The target is a eukaryotic clathrin/coatomer adaptor adaptin-like N-terminal domain-containing protein.

Target sequence: MTDSKYFTTNKKGEIFELKAELNNEKKEKRKEAVKKVIAAMTVGKDVSSLFPDVVNCMQTDNLELKKLVYLYLMNYAKSQPDMAIMAVNSFVKARPFLF

Starting minibinder sequence: SSPAEAEREYRELQRRLREFERLAANAPLSEAGERIVLRAFLDLGEAILEWLERNPGRRAQAQRLIVGLIIAFTGYMKRYMAQ

Predicted structure:
Amino acid sequence: MTDSKYFTTNKKGEIFELKAELNNEKKEKRKEAVKKVIAAMTVGKDVSSLFPDVVNCMQTDNLELKKLVYLYLMNYAKSQPDMAIMAVNSFVKARPFLF
Amino acid sequence: SSPAEAEREYRELQRRLREFERLAANAPLSEAGERIVLRAFLDLGEAILEWLERNPGRRAQAQRLIVGLIIAFTGYMKRYMAQ
């Protein structure tokens, strides 16, 4: 119980900060946040609760941010095959914006 | 598509996936390499999705191809982004 509460609070604090950064008004701050989320996921941290906020970043015109968001979605989708098809379809449909 | 035609097309897509895996593993970690890998990813991804449209009963096979595609692609992109 104590370990679970401590571990959960630590993760929640980190997740809360990342969530706030993903919703920053400035696109460069949002881009940095996506990179941090990808880095956290790469080292094995559970950032799945940030998925809605990361997907919302796809609504921007920033091509570099879109590429980072698609990379996040692709990495997450490979562990959930039902989502993998939808993720690749999103990337294919975004082709004009990626080149 | 007939079952035989669908299986032939599936084997072709599997061959293309193996080629993409080699490309992603060997492409330079540069902007030019990233563009090459991204183009190949989109080309093969689109081909798999079009095949699935023609063969909706083969979703499990399409999932296996797509998962392999994503693994190779994200493997390259993680290395590219980490430099």

Nothing here was measured in a lab: the structures are predicted, and each effect is judged from how a model rates the interface.

The first variant, L42Q/F73I/M81R, scores below the starting design. Leu42, on binder helix 2, lies against the target's Phe91, Val92, Arg95, Leu98 and Phe99, whereas glutamine keeps only Val92 and Phe99. On helix 3, position 73 loses the target's Met74 and Phe91, and Arg81 only grazes the target's Leu71, where methionine packed. The combined loss of nonpolar contact may be responsible, and the starting sequence remains the working design.

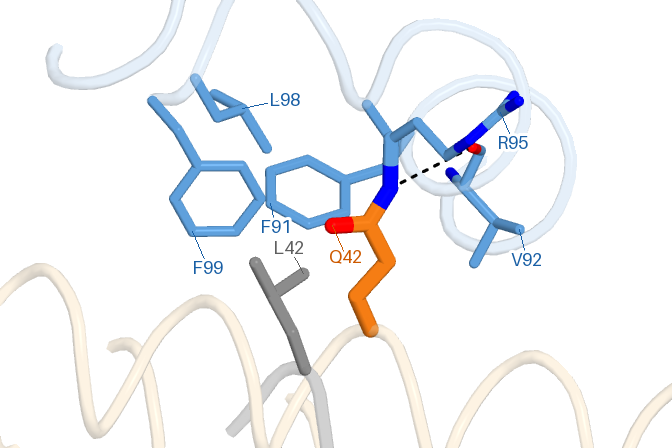
L42Q is shown with the old side chain in gray, the new one in orange, and target residues Phe91, Val92, Arg95, Leu98 and Phe99 in blue. The close-ups each come from a single predicted structure, whose polar contacts are dashed; some don't hold up in repeat predictions, and the text doesn't count them.

With L42W/L49Y/L52Y, computed binding goes down. All three edits put aromatic rings on helix 2. Trp42 gives up the target's Val92 and Phe99, Tyr49 trades Val88 for Ile85, and Tyr52 also settles against Ile85. The binder shifts on the target, which suggests that the added bulk does not fit the original arrangement.

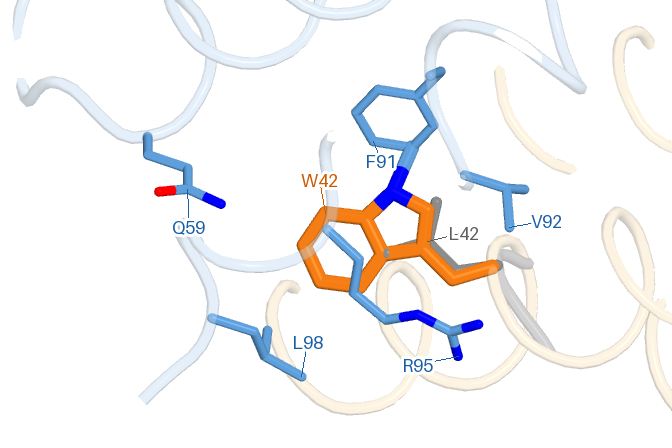
L42W, with the old binder laid onto the new pose, is shown near target Phe91, Val92, Arg95 and Leu98.

The modelled interface deteriorates sharply with E46W/I70Y/F73V. The edits remove binder Glu46's salt bridge to the target's Arg95, put a large ring where Ile70 met the target's Met74, Lys78, Ala84 and Val88, and shrink Phe73. The binder can no longer be placed reliably, so the new contacts cannot be read.

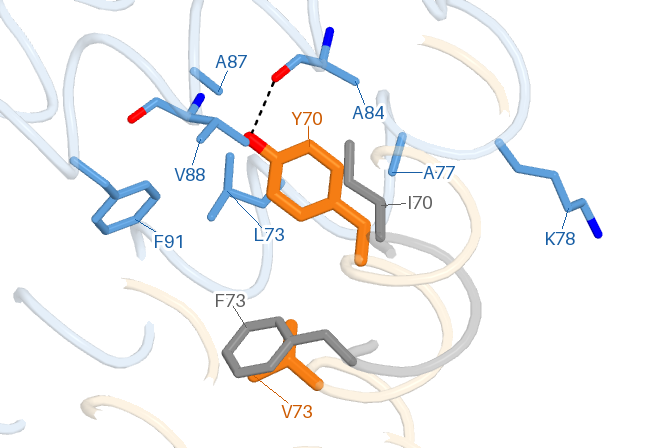
I70Y and F73V are shown with target Leu73, Ala77, Lys78, Ala84, Ala87, Val88 and Phe91.

T74A leaves computed binding essentially unchanged. Thr74, on binder helix 3, packs against the target's Leu71 and Met74 and hydrogen-bonds to its Lys78; alanine keeps only Met74. Binder Val67 meanwhile gains the target's Ala77 and Pro81, so gains and losses may balance. The edit is not kept.

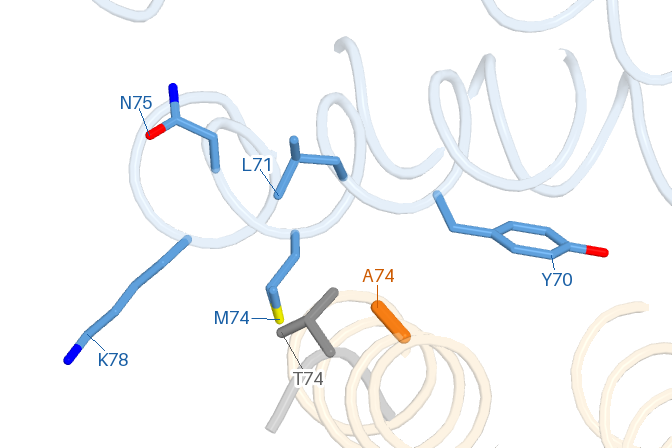
T74A is shown with target Tyr70, Leu71, Met74, Asn75 and Lys78.

L42E/G45T/I66R is predicted to destabilize the complex severely. Binder Leu42 and Ile66 both rest on largely nonpolar surface, the latter on the target's Ala84, Ile85 and Val88, while Gly45 lies close to its Val88 and Val92. No dependable pose emerges. Burying charges and crowding the space above the glycine are both plausible causes.

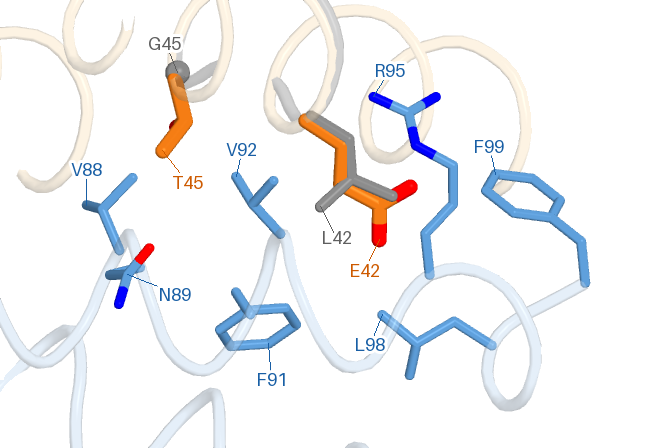
L42E and G45T, laid onto the earlier design's pose, are shown with target Val88, Phe91, Val92, Arg95 and Phe99.

The variant Q63F/I70Y/M77N scores below the working design. Phe63 still touches the target's Pro81 but cannot make glutamine's hydrogen bond to Asp82. Binder Tyr70 merely brushes the target's Leu73 and Ala77, abandoning isoleucine's contacts, and Asn77 finds no steady partner. Helix 3 thus loses contact at every edited position.

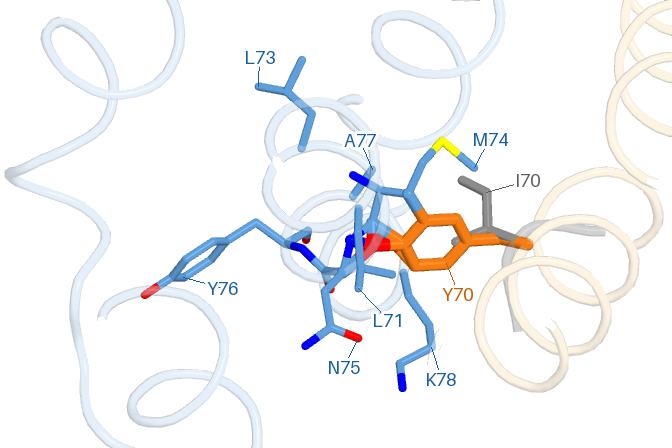
I70Y is shown with target Leu73, Met74, Ala77 and Lys78.

R39E makes no appreciable difference to the modelled interface. Arg39, on binder helix 2, sits near the like-charged Arg95 of the target, so reversing its charge might seem helpful. Yet glutamate simply packs on the target's Phe99, as arginine did, and binder Glu46 loses its salt bridge to Arg95. The working design stays as it is.

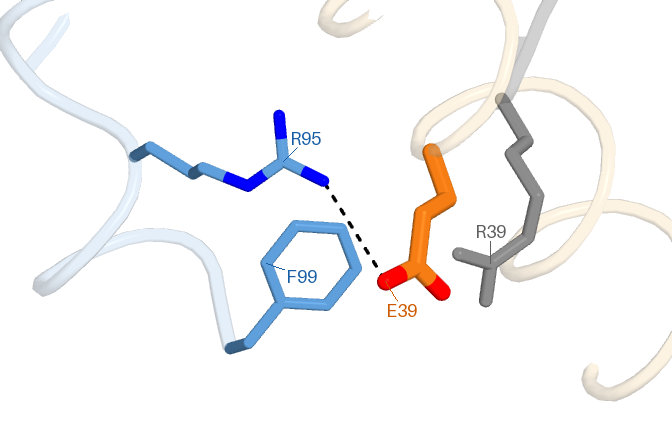
R39E is shown with target Arg95 and Phe99.

E34R/F73E/T74V scores level with the working design and is not adopted. Binder position 34 loses its salt bridge to the target's Lys67, and position 73 its packing on Met74 and Phe91. In return, Val74 and Met77 of the binder reach the target's Tyr70, which may compensate. Neither the salt bridge nor the Phe73 ring appears indispensable.

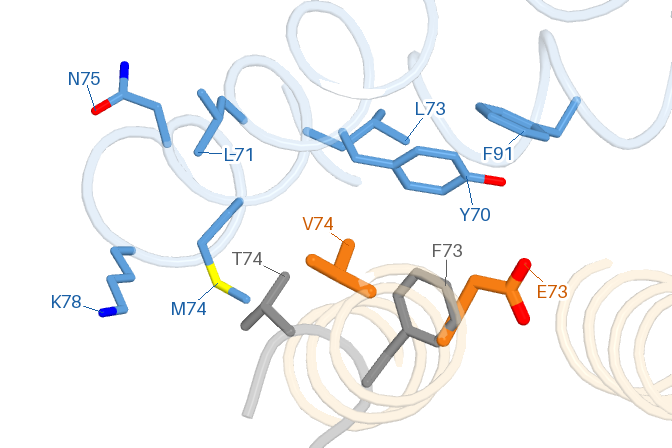
T74V and F73E are shown with target Tyr70, Leu71, Met74, Lys78 and Phe91.

With R39P/I70L/K78Y, computed binding goes up. The binder's Lys78 hydrogen-bonded to the target's Asn75 but lay near the target's own Lys78. Tyrosine removes that like-charge pairing and packs on the target's Lys67, Leu71 and Met74, a surface suited to a broad ring. Binder Leu70 keeps the target's Ala84 and Val88, Pro39 removes the charge near Arg95, and binder Val67 gains the target's Ala77, Lys78 and Pro81. This variant cannot divide the credit, and all three edits enter the working design.

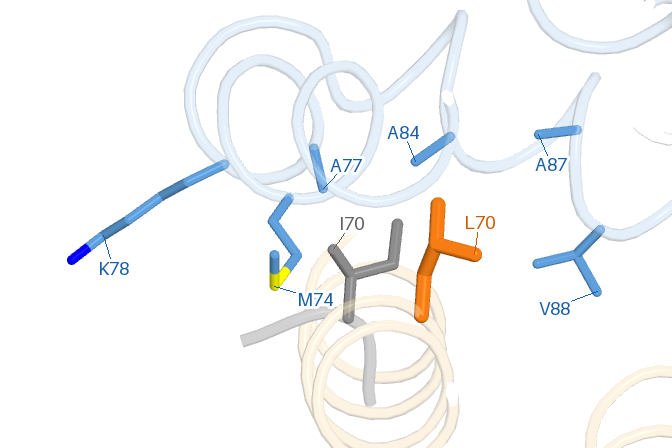
I70L is shown with target Met74, Ala77, Lys78, Ala84, Ala87 and Val88.

Q63V/I71W/T74M is predicted to destabilize the complex. Val63 touches the target's Ile85 but forfeits the hydrogen bond to Asp82. Binder Trp71 gains packing on the target's Lys78, while methionine at 74 loses the target's Tyr70. Binder Tyr78 also parts from the target's Lys67 and Leu71, perhaps because the larger side chains hold helix 3 away.

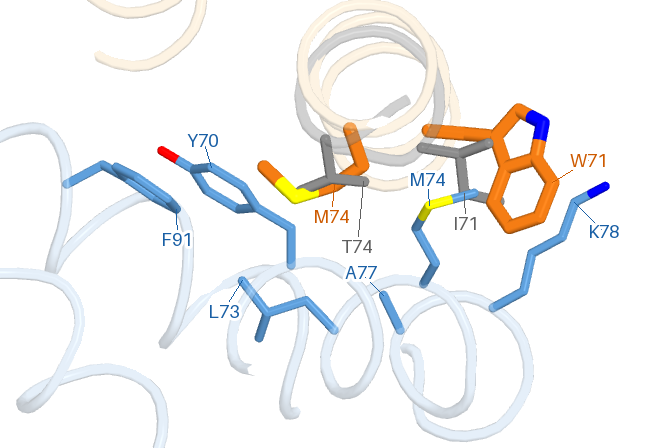
T74M and I71W are shown with target Tyr70, Leu73, Met74, Ala77 and Lys78.

When Y78K restores the binder's original lysine, the modelled interface deteriorates. Lysine still reaches the target's Leu71 and Met74 but not its Lys67, and binder Thr74 loses the target's Tyr70. This lone edit shows that tyrosine contributes in the working design, probably because a neutral ring suits this lysine-flanked patch better than another positive charge. Tyr78 stays.

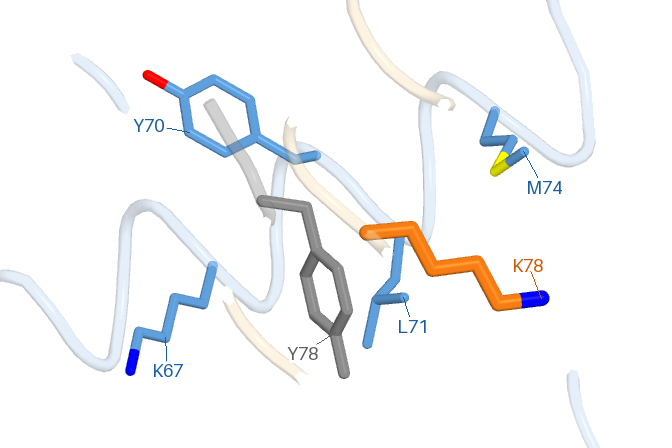
Y78K is shown with target Lys67, Tyr70, Leu71 and Met74.

T74A, now made on the design carrying Pro39, Leu70 and Tyr78, scores above it. Here binder Thr74 packs on the target's Tyr70, Leu73 and Met74 without its earlier hydrogen bond, and alanine keeps Tyr70 and Met74. No new contact explains the gain, though alanine favors helices and avoids burying a hydroxyl. An edit that was neutral before helps in these surroundings and joins the working design.

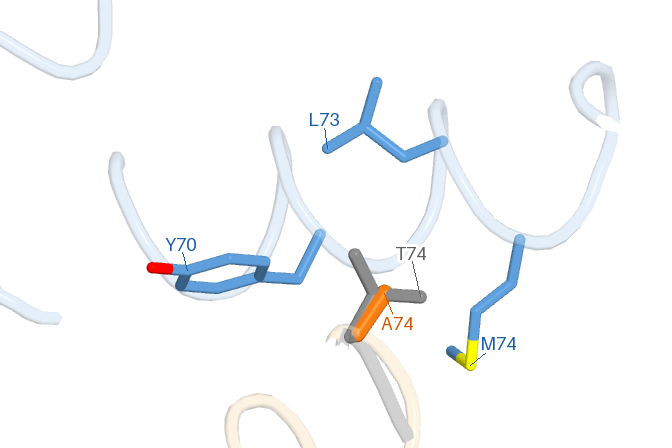
T74A is shown with target Tyr70, Leu73 and Met74.

Computed binding goes down with I66L. At this helix 3 position, leucine touches the same target residues as isoleucine, Ala84, Ile85 and Val88, and neighboring binder residues even gain contacts. The contacts do not account for the decline, though isoleucine's branching may fit more closely. Ile66 is retained.

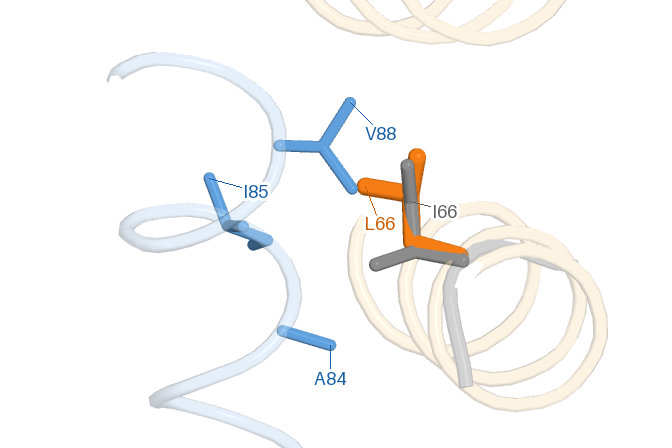
I66L is shown with target Ala84, Ile85 and Val88.

L42S/E46D/A82R is predicted to stabilize the complex. Binder Ser42 gives up leucine's packing and only skims the target's Val92 and Arg95. Asp46 touches Val92 as glutamate did, and Arg82, like the alanine before it, hardly meets the target's Lys67. Binder Leu70 gains the target's Leu73, but Asp43 loses its salt bridge to Arg95. Shorter side chains may let helix 2 sit more comfortably, although the contacts offer no clear explanation. All three edits are carried forward.

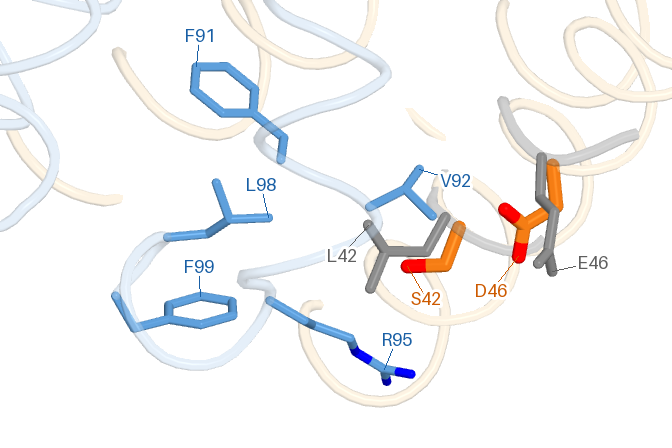
L42S and E46D are shown with target Phe91, Val92, Arg95, Leu98 and Phe99.

With R59V, the modelled interface holds roughly steady. Arg59, on binder helix 3, forms a salt bridge with the target's Asp82, whereas valine makes no lasting contact, and binder Gln63 also loses its hydrogen bond to Asp82. These polar links seem to add little, perhaps because water competes for them. The working design keeps Arg59.

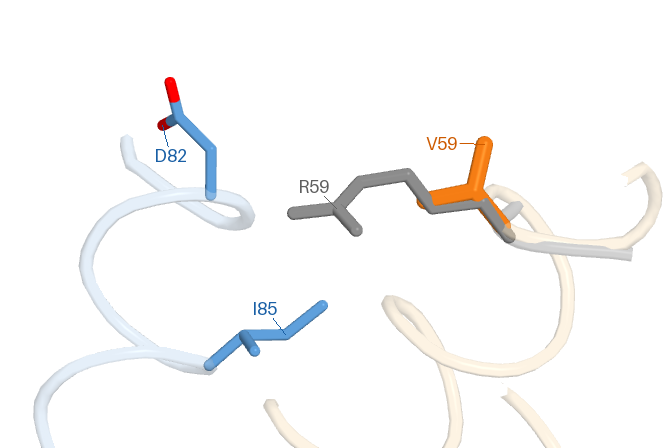
R59V is shown with target Asp82 and Ile85.

D46M/L70F/A74V scores far below the working design and is set aside. Binder Met46 still touches the target's Val92, Phe70 adds the target's Ala77 and Ala87 while losing Phe91, and Val74 adds the target's Met74. Elsewhere, binder Val67 and Ile71 lose the target's Ala77, and Tyr78 loses its Lys67. Extra bulk may gain local contacts at the expense of the whole helix's fit, though no single edit can be blamed.

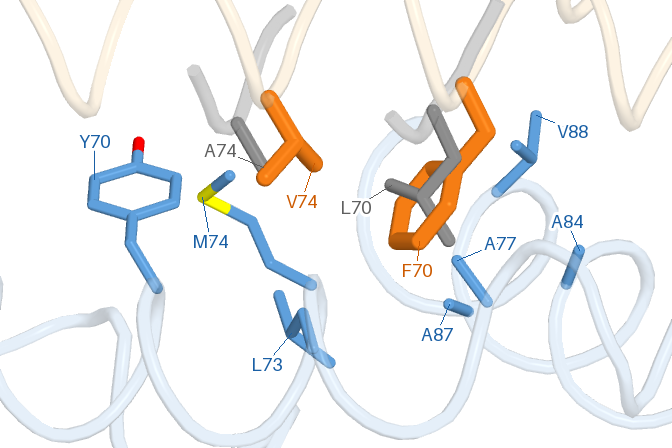
L70F and A74V are shown with target Tyr70, Leu73, Met74, Ala77, Ala84, Ala87 and Val88.

The best design carries R39P/L42S/E46D/I70L/T74A/K78Y/A82R. It scores far above the starting design, and its interface is predicted with confidence.

Final sequence: SSPAEAEREYRELQRRLREFERLAANAPLSEAGERIVLPAFSDLGDAILEWLERNPGRRAQAQRLIVGLLIAFAGYMYRYMRQ

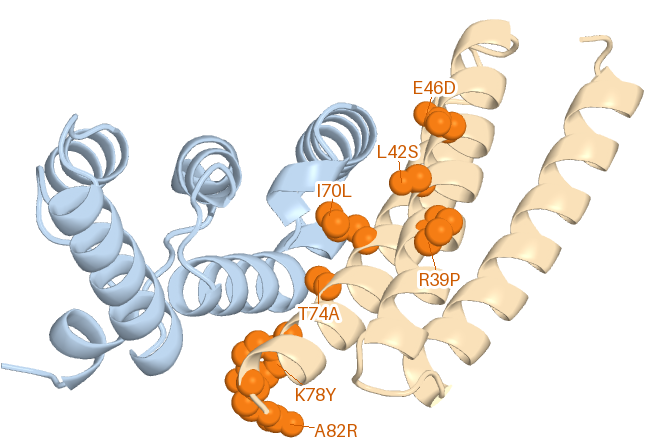
The whole final complex is shown with the target in pale blue, the binder in pale orange, and side chains that differ from the start as orange spheres.

Against this target, the predictions favor a closely fitted, mostly nonpolar face on binder helix 3. Ile66 and Leu70 cover the target's Ala84 and Val88, Val67 and Ile71 meet its Ala77, and Phe73, Met77 and Met81 gather around its Tyr70. On helix 2, Leu38, Phe41 and Leu49 contact the target's Phe99, Phe91 and Asn89, respectively. The best-supported choices, each tested alone, are isoleucine over leucine at binder position 66, alanine over threonine at 74 in the improved design, and tyrosine over lysine at 78.

The predictions also favor a medium aliphatic side chain at binder position 70 and accept short polar ones at 42 and 46, although this evidence comes from combined edits. They argue against aromatic rings at 70, added bulk along helix 2, and charge at 42 or 66, again only in combination. Salt bridges to the target's Lys67, Asp82 and Arg95 appear dispensable, and additional contacts alone do not ensure better predicted binding.